The target was an HTH rpiR-type domain-containing protein from Thomasclavelia, possibly a single domain of it. RpiR-type proteins are typically bacterial transcription regulators that bind DNA through a helix-turn-helix fold.

Target sequence: MLIIQKMEVIKLSSNEEIIKNFILENKEQLKNLTLKQIAAKIYVSPAALVVFAKKIGYSGWNQFKEDFILELQYLNSHFQQIDAILLLIARIIS

The binder was a nanobody of 113 residues, a single antibody domain that reads its target mainly through three loops, CDR1, CDR2 and CDR3.

Starting design: QVQLQESGGGLVQPGGSLRLSCAASGTLSNSYYLGWYRQAPGKERELVASILNSGETYYAESVEGRFTISRDNVKNTLYLQMNSLKPEDTAMYYCRDIVRNSWGQGTQVTVSS

Co-folded model of the target and the binder:
């Protein structure tokens, strides 16, 4: 299951919904924002970001952020369906 | 750039059916994750159904078993088949390329006796 799917389907608290909506609206800028900067922008505690990341299945915010950015790069590559399948197979085999 | 055009909304009686379409142009043909959202008056927009390019689907609990999302990669069109419609389904319905965060303009669905 993709991270972006988990964020859309998992039941989230009010603070977690705020975090999710910010992440989805600011995907392009996410790599340039620290945990403290994000928390300040959306008026949640830094701890709330860590709780959110753990709910999605990560050990902490930094691991979540790194993997989500990689997922976005993969999904935004504009691969054709056939090319996307071949890349996915190559990742599993390697 | 992705351009999305919804159609198929309208007025229908409770228990009726509608099929929504979302025609895509530009690069949407390579989209990995597409969805239908709805927004009722005075409420927040909510995910109704979503589909991956693999065909894997998700449905909100409120519509499970009544709505079916599908995509036609040849026509580059996303569909939402809505059956057993209820007044609670009355909303503006939007299609979205979830990865690119691109939205259509919406199509109104009104379920009224």
């Amino acid at each position: 299951m993709l991270i972006i799917q988990k964020m859309e389907v998992i039941k989230l608290s009010s603070n977690e919904e705020i975090i999710k909506n910010f992440i989805l609206e600011n995907k392009e800028q996410l790599k340039n924002l620290t945990l403290k900067q994000i928390a300040a922008k959306i008026y949640v505690s830094p701890a709330a970001l860590v709780v959110f990341a753990k709910k999605i299945g990560y050990s902490g915010w930094n691991q979540f952020k790194e993997d989500f950015i990689l997922e976005l790069q993969y999904l935004n590559s504009h691969f054709q369906q056939i090319d996307a399948i071949l890349l996915l197979i190559a990742r599993i085999i390697s | 750039q992705v351009q999305l055009q919804e159609s198929g909304g309208g007025l229908v009686q409770p228990g009726g059916s509608l099929r929504l379409s979302c025609a895509a142009s530009g690069t949407l043909s390579n989209s990995y994750y597409l969805g239908w959202y709805r927004q009722a008056p005075g409420k927040e927009r909510e995910l109704v159904a979503s589909i991956l390019n693999s065909g894997e689907t998700y449905y909100a609990e409120s519509v499970e078993g009544r709505f079916t999302i599908s995509r036609d990669n040849v026509k580059n069109t996303l569909y939402l088949q809505m059956n057993s419609l209820k007044p609670e389904d009355t909303a503006m319905y939007y299609c979205r390329d979830i990865v690119r965060n691109s939205w259509g303009q919406g199509t109104q669905v009104t379920v009224s006796s």

Residues were numbered sequentially along each chain, not by an antibody scheme. Both the structures and the outcomes below were computed, never measured: each variant was judged from a predicted complex and how favorable its interface looked.

In the starting model, the nanobody sat on a mostly helical surface. From CDR1, Tyr33 packed on target Ile4 and Gln5, Tyr32 on target Leu75, and Asn30 on target Phe79. From CDR2, Leu52 lay on target Gln5 and Tyr58 on target Val9. From CDR3, Ile98 met target Ile4 and Val99 met target Leu75. Two framework residues joined in: Tyr37 hydrogen-bonded to target Glu8, and Leu47 packed on the same residue. The site therefore mixed greasy side chains with polar and charged ones.

## Variant 1: Glu56Phe with Arg100Ala

The predicted grip of the Glu56Phe, Arg100Ala variant on the target loosened, so the parent sequence stayed as it was. In the parent, Glu56 in CDR2 only brushed target Gln5, and Arg100 in CDR3 had no lasting contact. The variant's own model was too uncertain to show new contacts. Phenylalanine gave up charge and polarity beside a polar glutamine, which may have hurt, but the two mutations were made together and their effects cannot be separated.

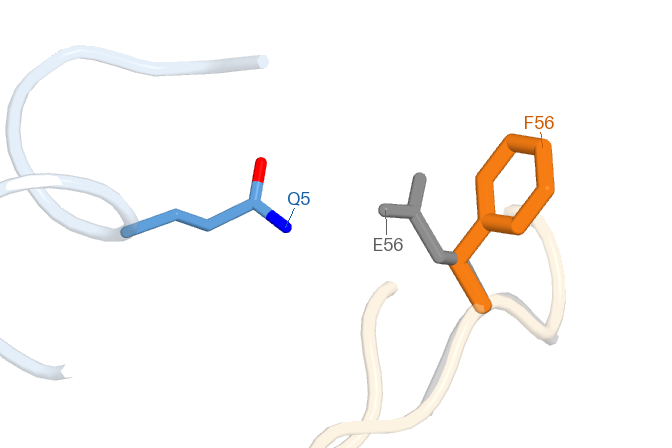
Close-up of Glu56Phe laid onto the earlier design's pose, with the old side chain in gray, the new one in orange and target Gln5 in blue. Each close-up shows one of several predicted models, with close polar atoms joined by dashes; some don't hold up in repeat predictions, and the text doesn't count them.

## Variant 2: Tyr58Met

The binder was altered by Tyr58Met, and its predicted grip on the target was thereby loosened. The parent sequence was kept. Tyr58, in CDR2, had packed its ring on target Val9. Methionine is also fairly hydrophobic, but it is flexible and has no ring, so it probably made a poorer partner for the valine. The model of this variant was not reliable enough to show where Met58 went.

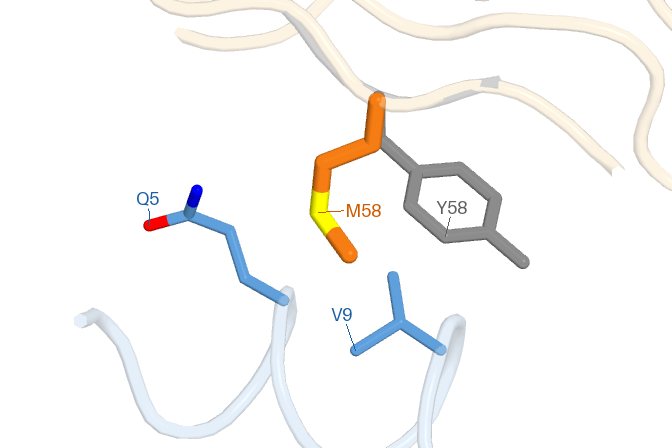
Close-up of Tyr58Met laid onto the earlier design's pose, with target Gln5 and Val9.

## Variant 3: Tyr33Trp

Carrying Tyr33Trp, the nanobody was predicted to be a weaker binder than the parent sequence, which was therefore retained. Tyr33, in CDR1, had packed on target Ile4 and Gln5, one hydrophobic neighbor and one polar. Tryptophan is aromatic too, but larger, and the likeliest explanation is that the extra bulk did not suit the space tyrosine had filled. No trustworthy placement of Trp33 was available to confirm this.

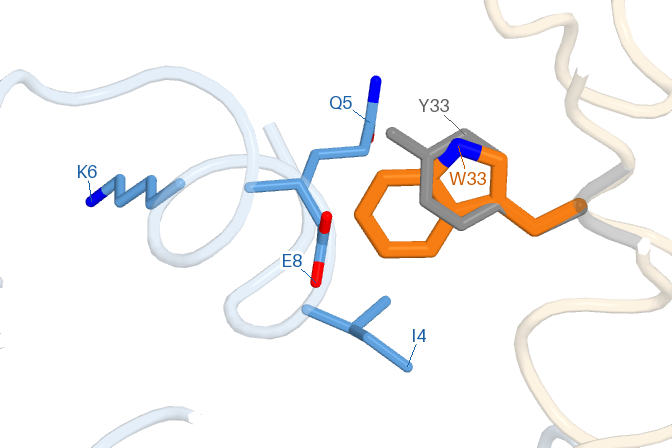
Close-up of Tyr33Trp laid onto the earlier design's pose, with target Ile4, Gln5, Lys6 and Glu8.

## Variant 4: Tyr32Phe with Leu52Ile

Relative to the parent sequence, Tyr32Phe with Leu52Ile made the nanobody a poorer predicted binder of the target. Neither mutation was carried forward. Tyr32, in CDR1, had packed on target Leu75, while Leu52, in CDR2, had packed on target Gln5. Both replacements were conservative: phenylalanine lacks only tyrosine's hydroxyl, and isoleucine has the same size as leucine but a different shape. The parent's contacts do not explain why such small changes should worsen the prediction, and the variant's interface was modelled with too little confidence to help.

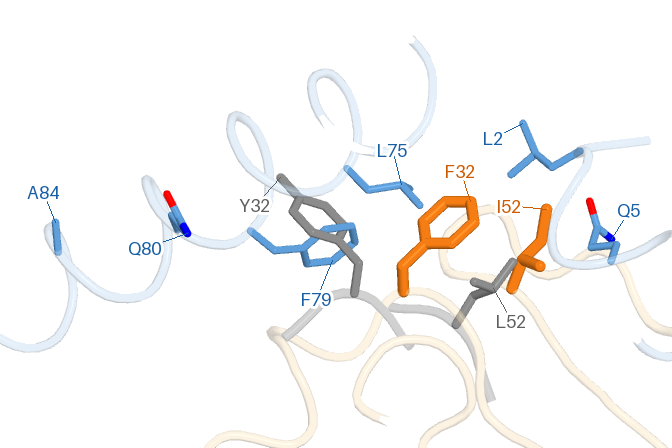
Close-up of Tyr32Phe and Leu52Ile, with target Leu2, Gln5, Leu75, Phe79, Gln80 and Ala84.

## Variant 5: Tyr33Thr

After Tyr33Thr, the nanobody was predicted to bind more loosely, and the parent sequence stood. This mutation returned to the CDR1 tyrosine that covered target Ile4 and Gln5. Threonine keeps a hydroxyl but loses the whole ring, so it probably left much less surface to cover those two residues. Its actual contacts could not be read from the uncertain model.

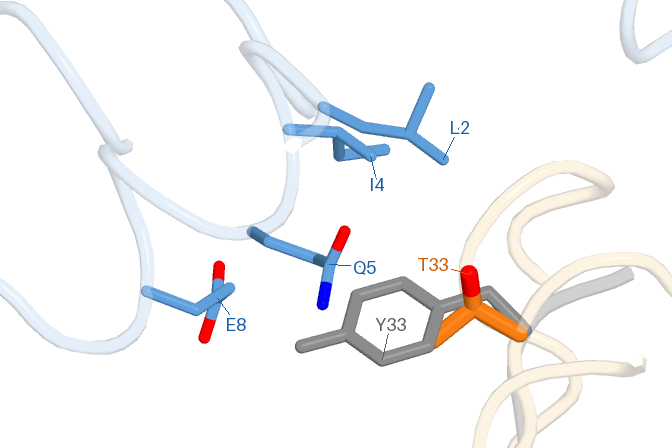
Close-up of Tyr33Thr laid onto the earlier design's pose, with target Leu2, Ile4, Gln5 and Glu8.

## Variant 6: Asn53Tyr

The predicted grip of the Asn53Tyr variant neither tightened nor loosened, and the parent sequence was left unchanged. Asn53, in CDR2, had made only a glancing contact with target Gln81. Tyr53 instead packed on target Phe79, one aromatic residue against another. That looks like a gain on paper, yet it brought no predicted benefit, and the contacts do not say why. A new contact is not automatically a better interface.

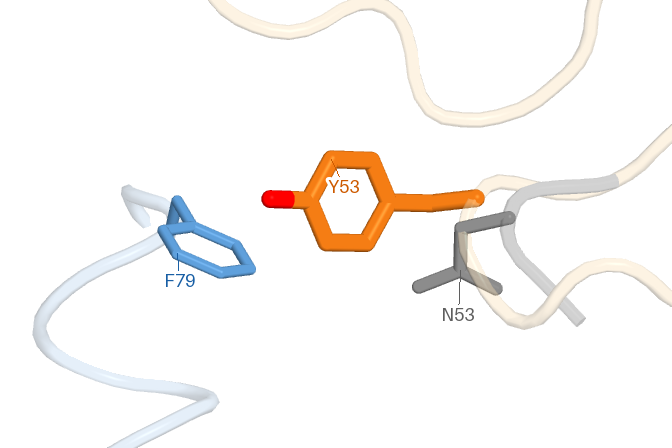
Close-up of Asn53Tyr, with target Phe79.

## Variant 7: Tyr58Phe

The binder was altered by Tyr58Phe, and its predicted grip on the target was thereby kept about as it was. The mutation was not carried forward. It removed only the hydroxyl from the CDR2 tyrosine that packed on target Val9. Because phenylalanine keeps the aromatic ring, the result suggests that the ring mattered more here than the hydroxyl. Set beside Tyr58Met, it points the same way, although the placement of Phe58 itself was uncertain.

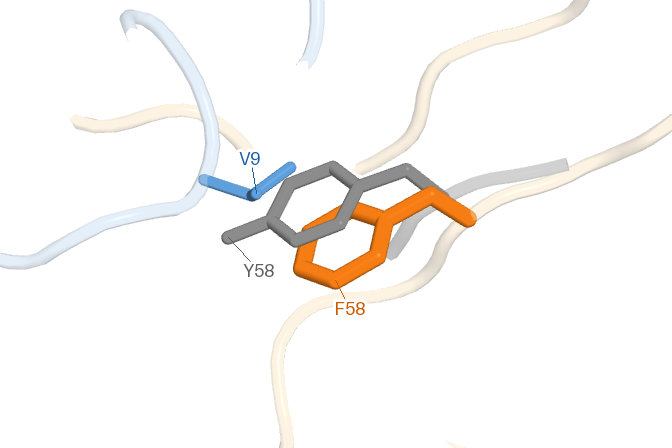
Close-up of Tyr58Phe, with target Val9.

## Variant 8: Tyr33Pro

Carrying Tyr33Pro, the nanobody was predicted to be a weaker binder than the parent sequence, which again remained in place. Tyr33 had packed on target Ile4 and Gln5. Proline is small and has no aromatic ring, so it probably could not replace that coverage. The model gave no dependable view of Pro33. Tryptophan, threonine and proline had now all been tried at this position, and each was predicted to be worse than tyrosine.

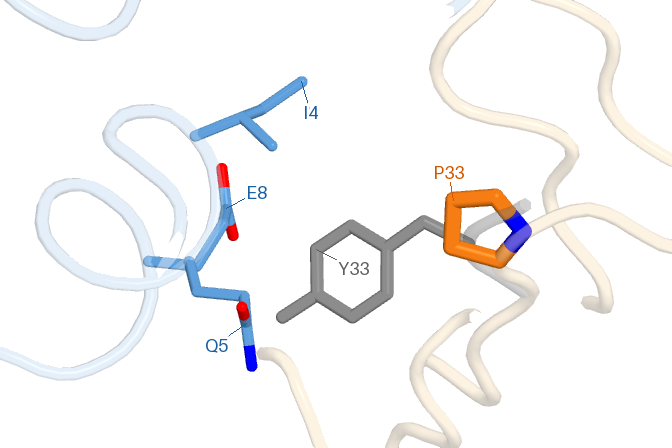
Close-up of Tyr33Pro laid onto the earlier design's pose, with target Ile4, Gln5 and Glu8.

## Variant 9: Tyr32Thr with Leu52Tyr

Relative to the parent sequence, Tyr32Thr with Leu52Tyr made the nanobody a poorer predicted binder of the target, and neither mutation was kept. The parent's Tyr32 had packed on target Leu75 and its Leu52 on target Gln5. The pair moved bulk from one loop to the other: threonine offered less surface to the leucine, while tyrosine brought a larger group toward the glutamine. Either change could have done the harm, and the uncertain model could not tell them apart.

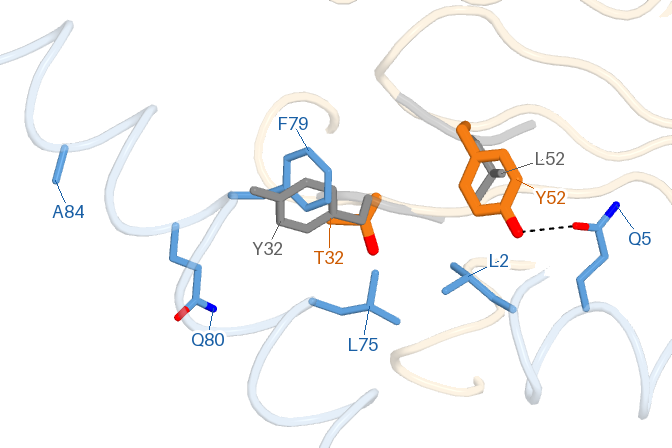
Close-up of Tyr32Thr and Leu52Tyr, with target Leu2, Gln5, Leu75, Phe79, Gln80 and Ala84.

## Variant 10: Asn30Thr with Asn101Asp

After Asn30Thr with Asn101Asp, the nanobody was predicted to bind more loosely, so the parent sequence was kept. Asn30, in CDR1, had packed on target Phe79. Asn101, in CDR3, had lightly touched target Leu24 and Glu25. Aspartate brought a negative charge close to the negative Glu25, and that repulsion is a plausible cause. Asn30Thr changed at the same time, however, so the blame cannot be assigned, and the new contacts were not resolved with confidence.

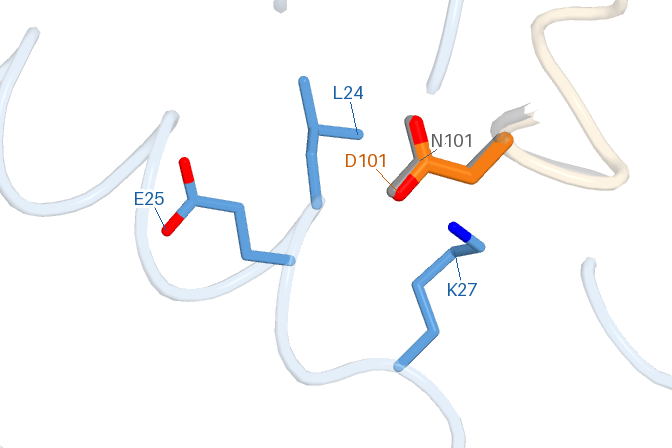
Close-up of Asn101Asp laid onto the earlier design's pose, with target Leu24, Glu25 and Lys27.

## Variant 11: Glu56Leu with Arg100Val

The predicted grip of the Glu56Leu, Arg100Val variant loosened, and the parent sequence stayed. As before, Glu56 had only grazed target Gln5, and Arg100 had held no stable contact. Two charged residues became hydrophobic ones. Leucine, like phenylalanine earlier, offered the polar glutamine no polar partner, which may be part of the reason. Position 100 changed in both pairs, so its share remained open, and the model did not settle the new contacts.

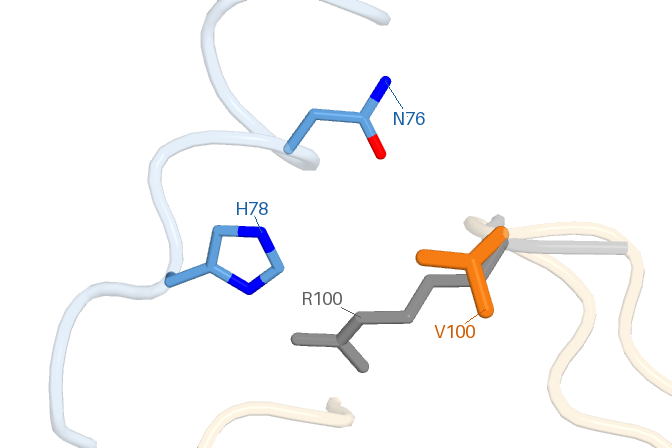
Close-up of Arg100Val laid onto the earlier design's pose, with target Asn76 and His78.

## Variant 12: Arg96Lys

The binder was altered by Arg96Lys, and its predicted grip on the target was thereby tightened. The variant became the new parent sequence. Arg96, in CDR3, had made only slight contact with target Glu8 and Leu24. Lys96 formed a salt bridge with Glu8, and binder Leu47 now also packed on target Val9. Both arginine and lysine are positive, so charge alone does not explain the gain; the smaller lysine may simply have suited this spot better. It also sat near target Lys20, a like charge that may have offset some of the benefit.

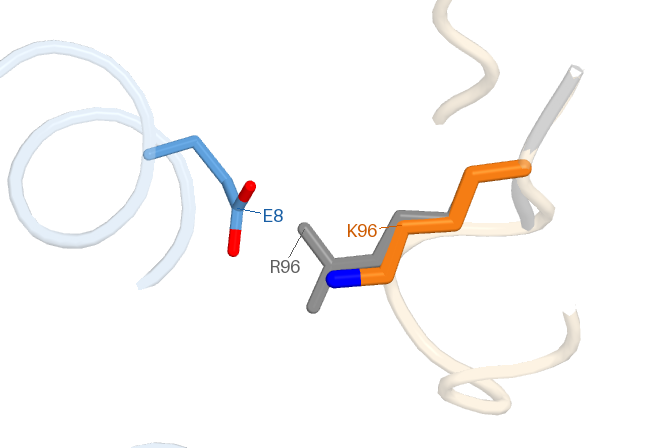
Close-up of Arg96Lys, the old binder laid onto the new pose, with target Glu8.

## Variant 13: Val99Tyr

Carrying Val99Tyr, the nanobody was predicted to be a stronger binder than the parent sequence, and it took over as parent. Val99, in CDR3, had packed on target Ile4 and Leu75, while its backbone hydrogen-bonded to target Lys27. Tyr99 kept all of this and added packing on Lys27 and Leu72. Its larger aromatic side chain probably covered more of this largely hydrophobic patch. Elsewhere, binder Tyr32 gained a hydrogen bond to target Asn76 but left target Leu2, which binder Leu52 now covered, and binder Ile98 lost its packing on target Ile4.

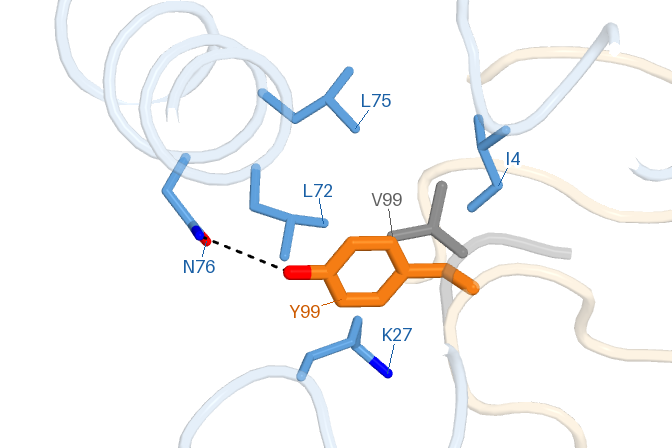
Close-up of Val99Tyr, with target Ile4, Lys27, Leu72, Leu75 and Asn76.

## Variant 14: Tyr32Pro with Asn53Phe

Relative to the parent sequence, Tyr32Pro with Asn53Phe made the nanobody a better predicted binder of the target, and both mutations were carried forward. Tyr32 had hydrogen-bonded to target Asn76 and packed on Asn76 and Phe79; Pro32 gave up the hydrogen bond and packed on Leu75 and Phe79. Asn53 had merely skimmed Phe79, whereas Phe53 packed on target Tyr74, Leu75, His78 and Ile82. A large hydrophobic ring probably suited that cluster better than a polar asparagine. Binder Glu56 also gained a hydrogen bond to target Gln5, and binder Arg100 now packed on target Phe79. The pair was never split, so the gain belongs to both mutations together.

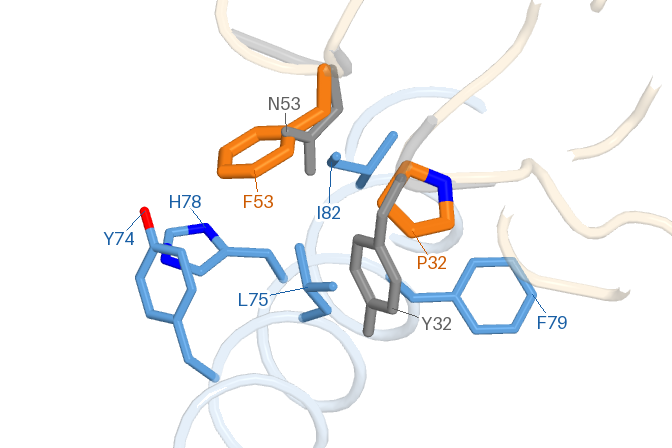
Close-up of Tyr32Pro and Asn53Phe, the old binder laid onto the new pose, with target Tyr74, Leu75, His78, Phe79 and Ile82.

## Variant 15: Tyr58Ser with Tyr99Arg

After Tyr58Ser with Tyr99Arg, the nanobody was predicted to bind far more loosely, and the parent sequence was retained. Tyr58 had packed on target Val9. Tyr99 had packed on target Ile4, Lys27 and Leu75, with its backbone hydrogen-bonded to Lys27. Serine is too small to replace a ring, and arginine brought a positive charge toward the positive Lys27. Both changes plausibly hurt, but their shares cannot be divided, and the resulting pose was unreliable.

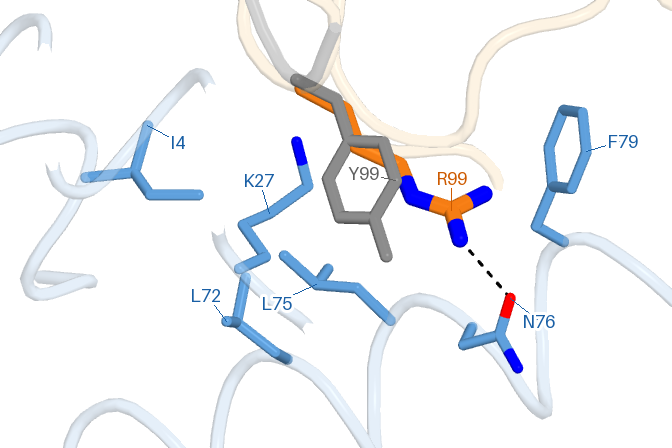
Close-up of Tyr99Arg, with target Ile4, Lys27, Leu72, Leu75, Asn76 and Phe79.

## Variant 16: Ser54Asn

The predicted grip of the Ser54Asn variant neither tightened nor loosened, and the parent sequence was unchanged. Ser54, in CDR2, had no lasting contact with the target, and neither did Asn54. One small polar residue replaced another away from the contact surface, so a neutral result is easy to accept.

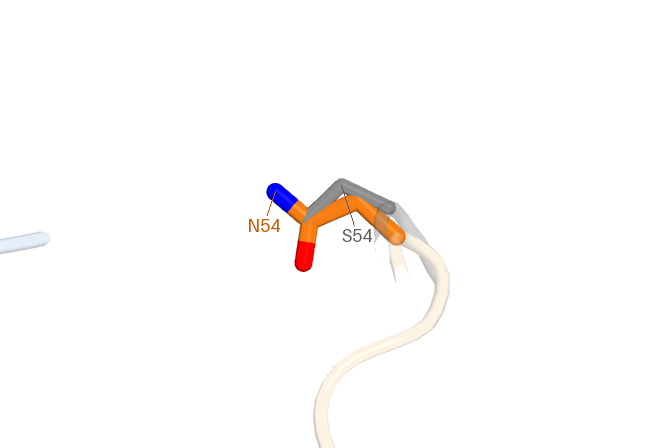
Close-up of Ser54Asn, with no target residue close enough to be drawn.

## Variant 17: Arg100Lys

The binder was altered by Arg100Lys, and its predicted grip on the target was thereby kept about as it was. The mutation was not adopted. Arg100, in CDR3, had packed on target Phe79; Lys100 lost that packing and only lightly touched target Lys27, another positive residue. The unchanged outcome suggests that the Arg100 contact with Phe79 contributed little.

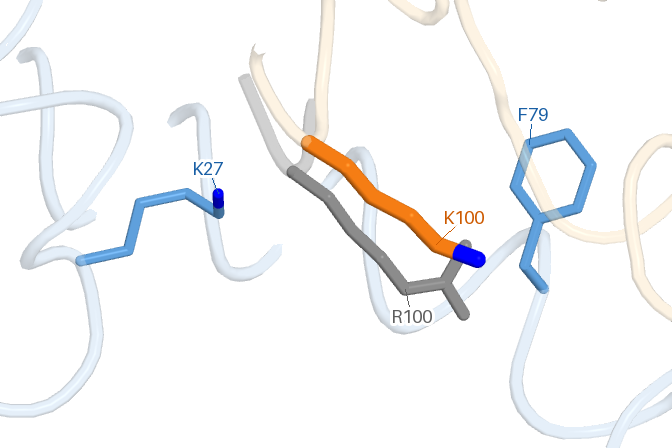
Close-up of Arg100Lys, with target Lys27 and Phe79.

## Variant 18: Glu56Tyr

Carrying Glu56Tyr, the nanobody was predicted to be a weaker binder than the parent sequence, which was kept. Glu56 had hydrogen-bonded to target Gln5, whereas Tyr56 made only faint contact with target Met1 and Gln5. The salt bridge between binder Glu44 and target Lys11 disappeared as well. Losing these polar and charged contacts probably outweighed anything the larger ring offered.

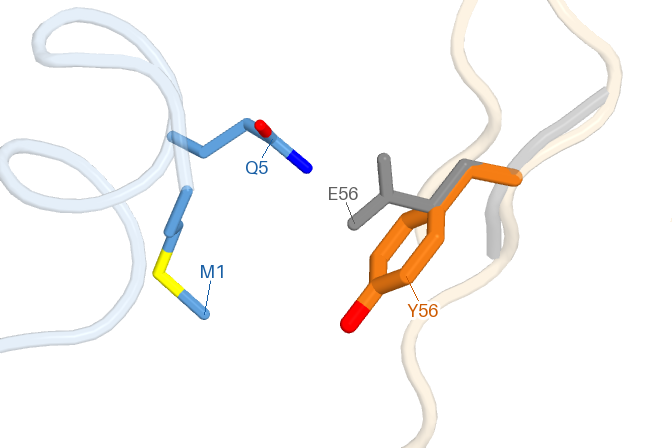
Close-up of Glu56Tyr, with target Met1 and Gln5.

## The final design and what the target wants

The best design overall was the parent sequence left after the last variant, carrying Tyr32Pro, Asn53Phe, Arg96Lys and Val99Tyr. It was predicted to bind far better than the starting design.

Final design: QVQLQESGGGLVQPGGSLRLSCAASGTLSNSPYLGWYRQAPGKERELVASILFSGETYYAESVEGRFTISRDNVKNTLYLQMNSLKPEDTAMYYCKDIYRNSWGQGTQVTVSS

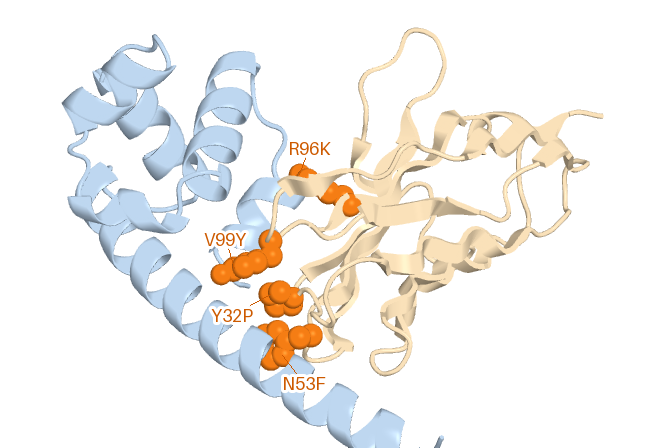
The whole final complex, with the target in pale blue, the binder in pale orange and the side chains that differ from the start shown as orange spheres.

The predictions favored a binder that matched the target's mixed surface patch by patch. Over target Ile4 and Gln5, position 33 wanted tyrosine: tryptophan, threonine and proline were all predicted to be worse. Against target Val9, position 58 wanted an aromatic ring, with tyrosine and phenylalanine about equal and methionine worse. Near target Ile4, Lys27 and Leu75, position 99 favored tyrosine over valine; arginine looked like a poor choice, though it was tried only alongside Tyr58Ser.

Charge needed equal care. Position 96 favored lysine, which paired with target Glu8. Position 56 was best left as glutamate, near target Gln5: tyrosine alone was worse, and phenylalanine and leucine did poorly in pairs. An added negative charge at position 101, near target Glu25, is a reasonable thing to avoid, though it was tested only together with Asn30Thr.

Around target Tyr74, Leu75, His78 and Ile82, phenylalanine at position 53 looked favorable when combined with proline at position 32. How much each contributed is unknown, and tyrosine at position 53 had made no difference in the original background. Positions 54 and 100 tolerated similar replacements, so they offered little to gain from such swaps. All of this is what the models favor, and only an experiment could show whether the nanobody truly binds.